Client: The target is the DUF192 domain-containing protein from the Terrabacteria group.

Target sequence: MARPRAVHERTGKVLAEELEVPRTIFGRGIGLMFRRELEPGRGMWINPCEGGSITMVFMRFAIDAVFLDRNERVKKVYTRLPPWWGVVWFVWGAQSVLELPAGSTADMDLQAGDQIRIA

Starting minibinder sequence: NLEPSFDEMREIARRFGEALRTGDHDELKRLYNRLMGDDPDDDFDFIDLYGPDGIEAIYAFLSPYDFNPEARARFEAFASRLAQ

The two are predicted to dock like this:
Amino acid sequence: MARPRAVHERTGKVLAEELEVPRTIFGRGIGLMFRRELEPGRGMWINPCEGGSITMVFMRFAIDAVFLDRNERVKKVYTRLPPWWGVVWFVWGAQSVLELPAGSTADMDLQAGDQIRIA
Amino acid sequence: NLEPSFDEMREIARRFGEALRTGDHDELKRLYNRLMGDDPDDDFDFIDLYGPDGIEAIYAFLSPYDFNPEARARFEAFASRLAQ
């Protein structure tokens, strides 16, 4: 199955060329845990992300996290969440999250309400 | 059905443990893909992305579904290492 891209609609910039999309409860729970690294251009789209929260426990590297509402519009962006110690607590209105290599959002000018096109 | 049933999870856990013992990397990849809800034959570089420690950790999280004493012992050992 082809993995989707994520594009920031307003700027046309690509957040991820190839997203993994875990389709089971087990897969979403594991997420990127235990991985050695996450290559530039890769990422994971966790949908649903119930409770709008994530933890970095069992993570080996930092990430950028882009929380999205049910229409895939940006709710909140967290940059460089540290491995093990990073926690996001209840992003209100979030339905899903993009987990991307740390630094992926640095040049994007992501603002709340911006449309992310995942296809 | 994309979601494995409890019985399917038990079988996946058993097969994963066996594949670990025999070094059957193709089987480990197939089981991982199934756990993620993907085509088991999907071309995914599972072994290189995780390494041996990561694969052991995935099995440790499967072990509650497998009533095998070895799986339980592996989970307890893994959990003990994390507590330090």
């Amino acid at each position: 199955m082809a993995r989707p891209r994520a594009v920031h609609e307003r700027t046309g910039k690509v957040l991820a060329e190839e997203l993994e999309v875990p389709r089971t409860i087990f897969g979403r729970g594991i997420g990127l845990m235990f991985r050695r690294e996450l290559e530039p251009g890769r990422g994971m789209w966790i949908n649903p992300c119930e409770g709008g929260s994530i933890t970095m426990v069992f993570m080996r590297f930092a990430i950028d996290a882009v929380f999205l509402d049910r229409n895939e519009r940006v709710k909140k962006v967290y940059t460089r969440l540290p491995p093990w110690w990073g926690v996001v607590w209840f992003v209100w209105g979030a339905q899903s999250v993009l987990e991307l290599p740390a630094g992926s959002t640095a040049d994007m000018d992501l603002q709340a309400g911006d449309q992310i096109r995942i296809a | 059905n994309l979601e494995p049933s409890f019985d399917e999870m038990r079988e996946i856990a058993r097969r994963f443990g066996e594949a670990l013992r025999t070094g059957d990397h193709d089987e480990l990849k197939r089981l991982y893909n199934r756990l993620m809800g993907d085509d088991p034959d999907d071309d995914f570089d599972f072994i290189d992305l995780y390494g041996p420690d990561g694969i052991e950790a995935i099995y440790a999280f499967l072990s509650p579904y497998d009533f095998n004493p070895e799986a339980r012992a592996r989970f307890e050992a893994f959990a003990s290492r994390l507590a330090q």

Consultant: Every structure here is predicted, and every outcome comes from scoring those modelled interfaces rather than from measurement.

Client: The first variant of the binder is p.Asp38Tyr/p.Phe61Ile. Loop residue Asp38 grazes target Arg23, while Phe61 in helix 4 rests against target Phe26, Ile30, Phe34 and Phe58. How does it fare?

Consultant: It scores above the start and becomes the best design so far. Tyr38 hydrogen-bonds to target Glu20 and lies along Glu20, Val21 and Pro22. Ile61 keeps target Phe26 and Phe34, and binder Asp39 gains a hydrogen bond to the target's Met1 backbone. The ring's added coverage may help, but neither substitution is tested alone.

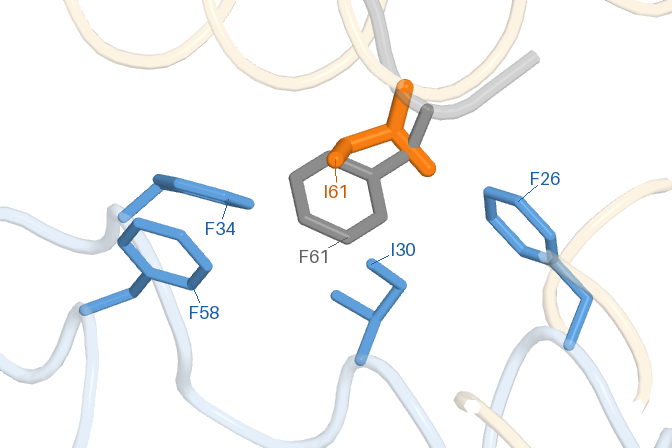
Binder p.Phe61Ile, with the old side chain gray, the new one orange, and target Phe26, Ile30, Phe34 and Phe58 blue. Each close-up shows one of several predicted models, with close polar atoms joined by dashes; some don't hold up in repeat predictions, and the text doesn't count them.

Client: Building on that, what about p.Ala57Trp? This helix 4 alanine touches target Phe34.

Consultant: It scores about the same, so alanine stays. Tryptophan also meets Phe34, and its bulk apparently finds no further partner.

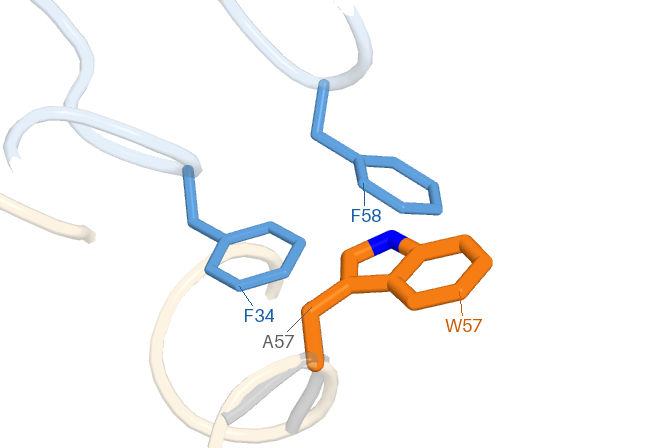
Binder p.Ala57Trp beside target Phe34 and Phe58.

Client: And p.Phe44Arg/p.Tyr50Gln/p.Leu62Phe? Loop residue Phe44 contacts target Glu20, and Leu62 in helix 4 contacts target Phe26. Tyr50 in helix 3 lies against target Phe34 and Arg35, hydrogen-bonding to Arg35 and, through its backbone, Arg60.

Consultant: This is a far poorer predicted binder, and its pose shifts. Arg44 forms a salt bridge with target Glu18 but approaches the target's like-charged Arg3. Gln50 only skims the surface, while Phe62 retains target Phe26. Charge repulsion and losing the tyrosine ring could both contribute.

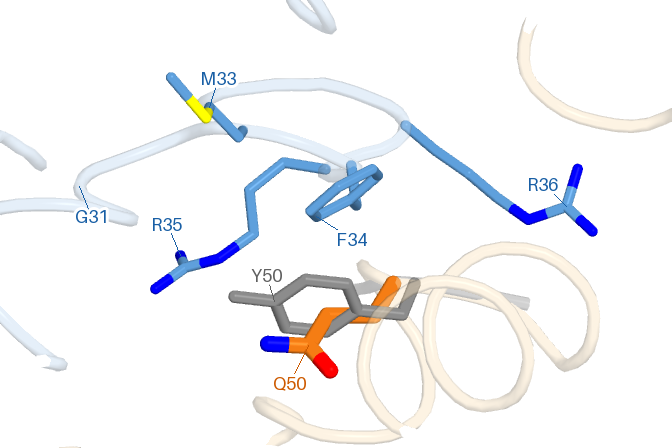
Binder p.Tyr50Gln with target Phe34, Arg35 and Arg36.

Client: How does p.Asp48Gly/p.Tyr50Arg/p.Leu62Gly compare? Asp48 in helix 3 brushes target Arg36, and Tyr50 and Leu62 start with the contacts I just described.

Consultant: It scores far below the best design so far. The binder cannot be placed reliably, so its contacts are unknown. Glycines may loosen the helices, and Arg50 may repel target Arg35.

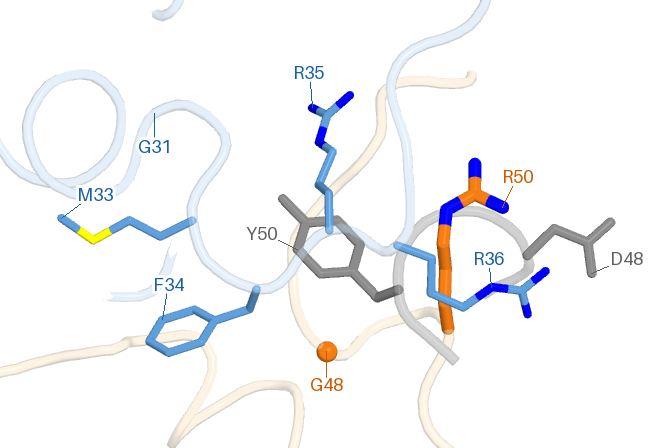
Binder p.Asp48Gly/p.Tyr50Arg overlaid on the earlier pose, with target Phe34, Arg35 and Arg36.

Client: Next is p.Gly37Asp/p.Tyr38Met/p.Ala79Ser. In the loop, Gly37's backbone hydrogen-bonds to target Arg23, and Tyr38 covers target Glu20 through Pro22. Ala79 in helix 5 has no consistent partner.

Consultant: Predicted binding is much poorer, with no dependable bound arrangement. Methionine lacks tyrosine's hydroxyl, and aspartate may strain the loop, though the three effects cannot be separated.

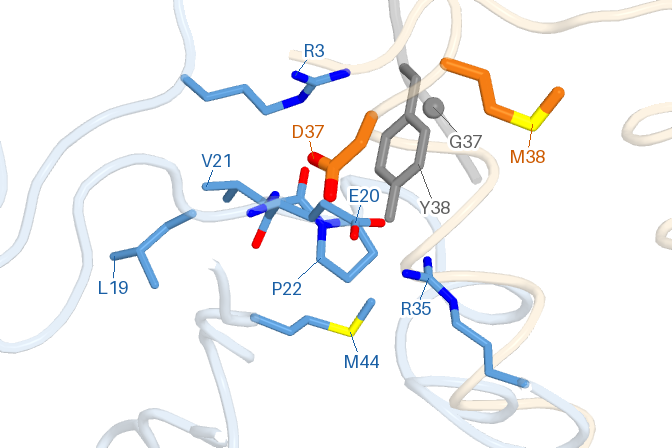
Binder p.Gly37Asp/p.Tyr38Met overlaid on the earlier pose, with target Glu20, Val21 and Pro22.

Client: What does p.Gly37Glu do alone, at that backbone contact with target Arg23?

Consultant: It scores far below the best design so far and leaves the binder's placement uncertain. The loop may need glycine's small size or backbone freedom. Both replacements at this position are acidic, however, so charge could also be responsible.

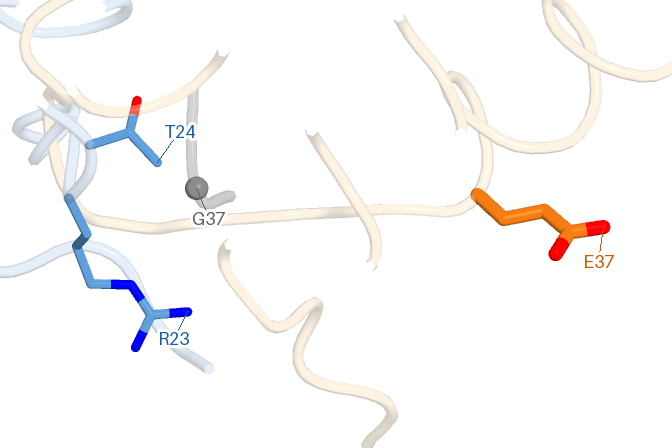
Binder p.Gly37Glu overlaid on the earlier pose, with target Arg23 and Thr24.

Client: And p.Tyr38Leu, replacing the ring that lies along target Glu20, Val21 and Pro22?

Consultant: That makes a poorer predicted binder. Leu38 hardly reaches Val21 and Pro22 and loses the Glu20 hydrogen bond, although binder Met36 gains one through its backbone to target Thr24. Hydrophobicity alone seems no substitute for tyrosine's reach and hydroxyl.

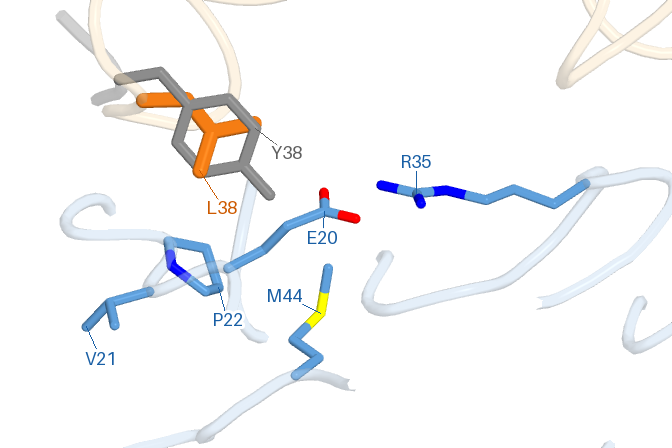
Binder p.Tyr38Leu with target Glu20, Val21 and Pro22.

Client: What about p.Glu3His/p.Tyr38Asp? Besides that tyrosine, it changes loop residue Glu3, which touches target Thr24 and Ile25, hydrogen-bonds to Ile25's backbone and forms a salt bridge with target Arg28.

Consultant: It falls far below the best design so far, with no trustworthy pose. Asp38 could repel target Glu20, and histidine may fit poorly where glutamate sits.

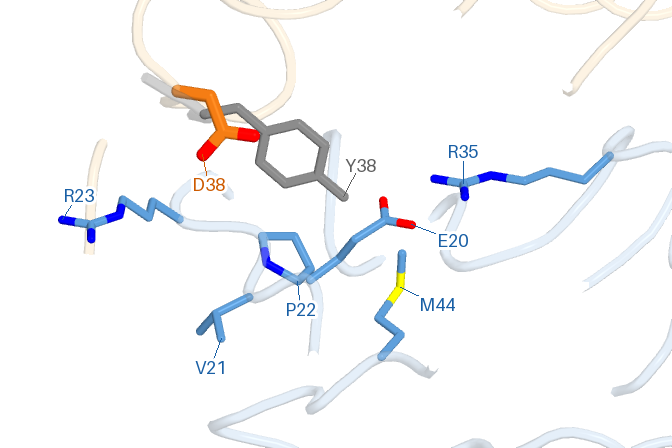
Binder p.Tyr38Asp with target Glu20, Val21, Pro22 and Arg23.

Client: How about p.Phe44Asn/p.Leu82Phe/p.Gln84Asn? Phe44 leans on target Glu20, while Leu82 and Gln84 in the binder's tail currently make no stable contact.

Consultant: This is a better predicted binder, and all three substitutions carry forward. Asn44 only grazes target Arg3, but Phe82 nestles against target Ser53, Ile54, Thr55 and Trp89. Asn84 touches target Met33 and hydrogen-bonds to the backbones of target Leu32 and Thr55. Binder Tyr65 also gains target Phe26, and binder Phe75 gains target Gly29 and Ile30, while binder Glu3 loses its salt bridge. Anchoring the tail plausibly helps, though no single substitution can take the credit.

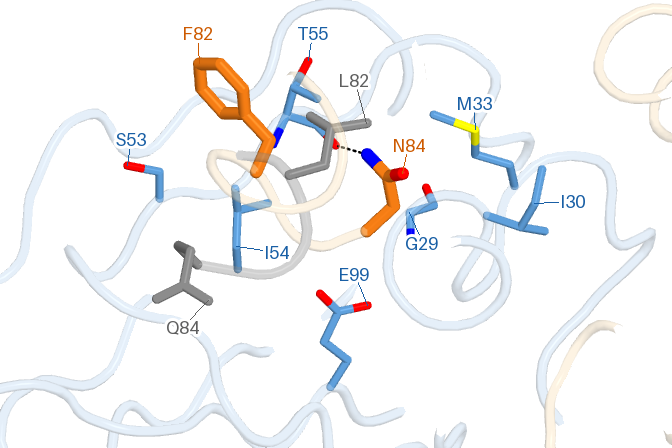
Binder p.Leu82Phe/p.Gln84Asn with target Met33, Ser53, Ile54 and Thr55, the old binder overlaid on the new pose.

Client: What happens with p.Arg81Ala? This helix 5 arginine lightly touches target Ser53.

Consultant: It scores below the best design so far. Alanine touches Ser53 just as lightly, so these contacts do not explain the drop.

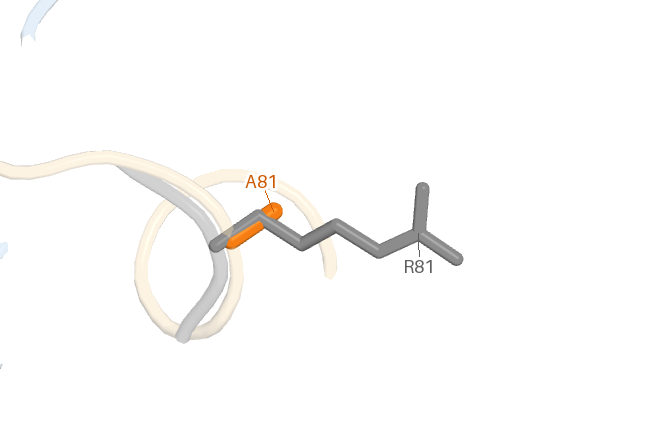
Binder p.Arg81Ala, with no target residue close enough to draw.

Client: And p.Arg34Gln, in helix 2, where arginine just brushes target Thr24?

Consultant: The result is a poorer predicted binder. Glutamine still brushes Thr24, and binder Glu3 regains its salt bridge with target Arg28, leaving no evident cause among the contacts.

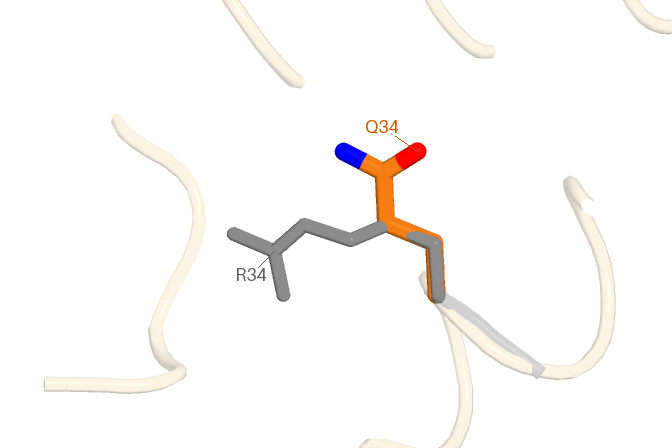
Binder p.Arg34Gln, with no target residue within drawing range.

Client: Next comes p.Ala57Gly/p.Ile58Phe/p.Arg81Ala. In helix 4, Ala57 rests on target Phe34 and Ile58 skims it, while Arg81 grazes target Ser53.

Consultant: It scores roughly level with the best design so far and is not kept. Phe58 reaches target Phe26 and Ile30, Gly57 scarcely meets target Phe34, and Ala81 has no stable partner. Binder Asn84 loses target Leu32 and Met33. Since p.Arg81Ala alone scores lower, the helix 4 pair seems to compensate, perhaps through the new ring.

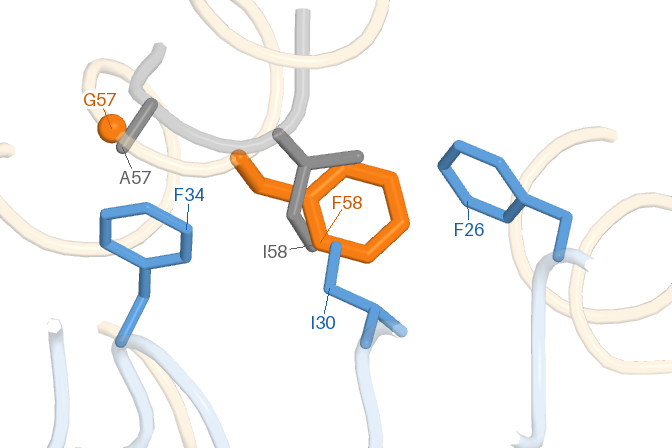
Binder p.Ala57Gly/p.Ile58Phe with target Phe26, Ile30 and Phe34.

Client: What of p.Glu3Gln/p.Tyr32Lys/p.Ala79Lys? Glu3 holds target Thr24 and Ile25, Tyr32 in helix 2 hydrogen-bonds to target Arg35, and Ala79 now touches target Ile25.

Consultant: It scores far below the best design so far. The pose moves, Gln3 merely rests against Ile25, Lys32 sits near the positive Arg35, and Lys79 has no lasting contact. Binder Tyr65 and Phe75 both lose target Phe26. Repulsion and lost hydrophobic packing are plausible causes, but the substitutions are not isolated.

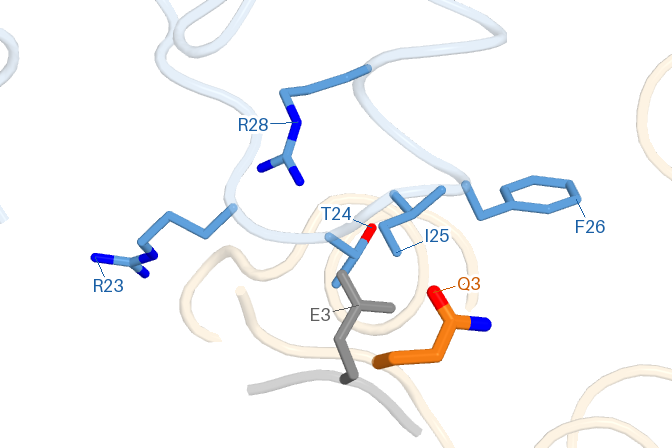
Binder p.Glu3Gln with target Thr24, Ile25 and Arg28.

Client: And p.Glu3Asn alone, at that same contact with target Thr24 and Ile25?

Consultant: Predicted binding is poorer. Asn3 keeps Ile25 and the hydrogen bond to its backbone but loses Thr24. Binder Phe75 loses target Gly29 and Ile30, and binder Phe78 loses target Met33. Glutamate's length and charge may together seat this end better.

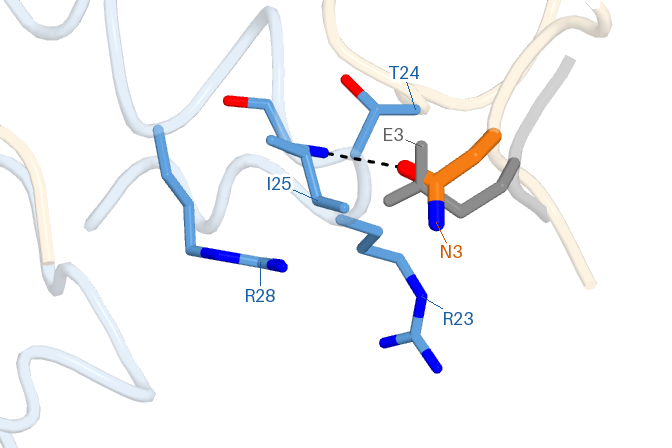
Binder p.Glu3Asn with target Arg23, Thr24, Ile25 and Arg28.

Client: How does p.Asp66Ala do? This helix 4 aspartate has no regular contact with the target.

Consultant: It scores above the best design so far and takes its place. Ala66 has no regular contact either, and binder Met9 loses target Phe26, so contacts do not account for the gain. Alanine's greater preference for helices is one possibility.

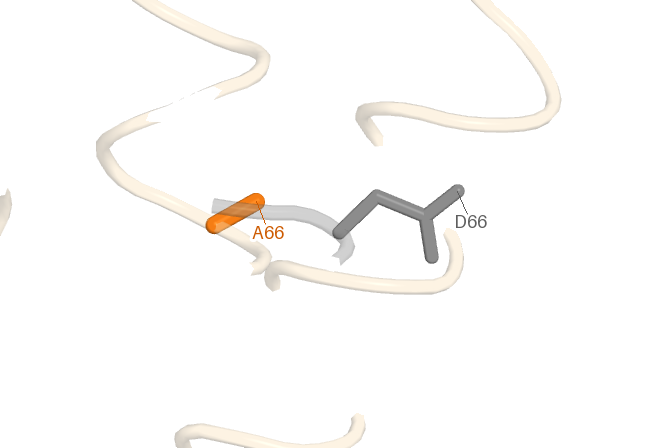
Binder p.Asp66Ala, the old binder overlaid on the new pose, with no target residue near enough to draw.

Client: What about p.Phe75His? This helix 5 ring sits against target Phe26, Gly29 and Ile30.

Consultant: It is a far poorer predicted binder. His75 makes no stable contact, and binder Leu49, Ile61 and Tyr65 lose target Arg35, Ile30 and Phe26, respectively. The more polar ring probably suits this hydrophobic patch badly, unsettling the packing around it.

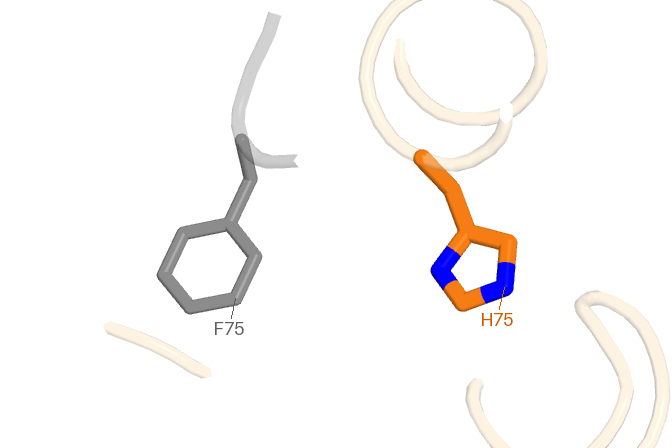
Binder p.Phe75His, the old binder overlaid on the new pose, with no target residue near enough to draw.

Client: Which design ranks best overall?

Consultant: The one carrying p.Asp38Tyr/p.Phe44Asn/p.Phe61Ile/p.Asp66Ala/p.Leu82Phe/p.Gln84Asn. It scores far above the start, with a confidently predicted interface.

Its sequence: NLEPSFDEMREIARRFGEALRTGDHDELKRLYNRLMGYDPDDDNDFIDLYGPDGIEAIYAILSPYAFNPEARARFEAFASRFAN

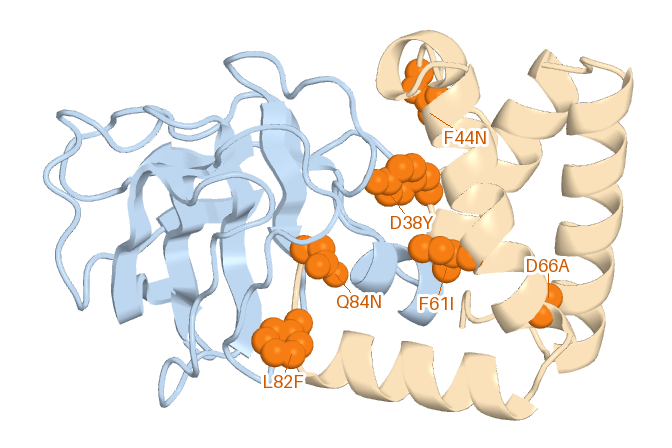
The whole final complex, with the target pale blue, the binder pale orange and side chains that differ from the start as orange spheres.

Client: What does this target want from a binder?

Consultant: The predictions favor hydrophobic cover over target Phe26, Ile30 and Phe34, supplied by binder Leu35, Tyr50, Ile61, Leu62, Tyr65 and Phe75. Among these, Phe75 has the clearest individual support. Around that core, they favor binder Glu3 against target Thr24 and Ile25, glycine at binder position 37, and Tyr38 reaching target Glu20. Binder Tyr32 and Tyr50 offer uncharged hydrogen-bond partners to target Arg35.

They also favor an anchored tail, with aromatic Phe82 against target Ser53 through Thr55 and Trp89, and Asn84 bonding to the target's backbone, though those substitutions are only assessed in combination. Binder Arg81, which hydrogen-bonds to target Ser53 in the final model, is worth keeping, as are binder Arg34 and Ala66 despite having little or no contact.

The predictions argue against acidic residues at binder position 37, leucine at 38 and histidine at 75. Less certainly, since the evidence comes from combined substitutions, they discourage positive charges near target Arg3 and Arg35, and negative charge near target Glu20.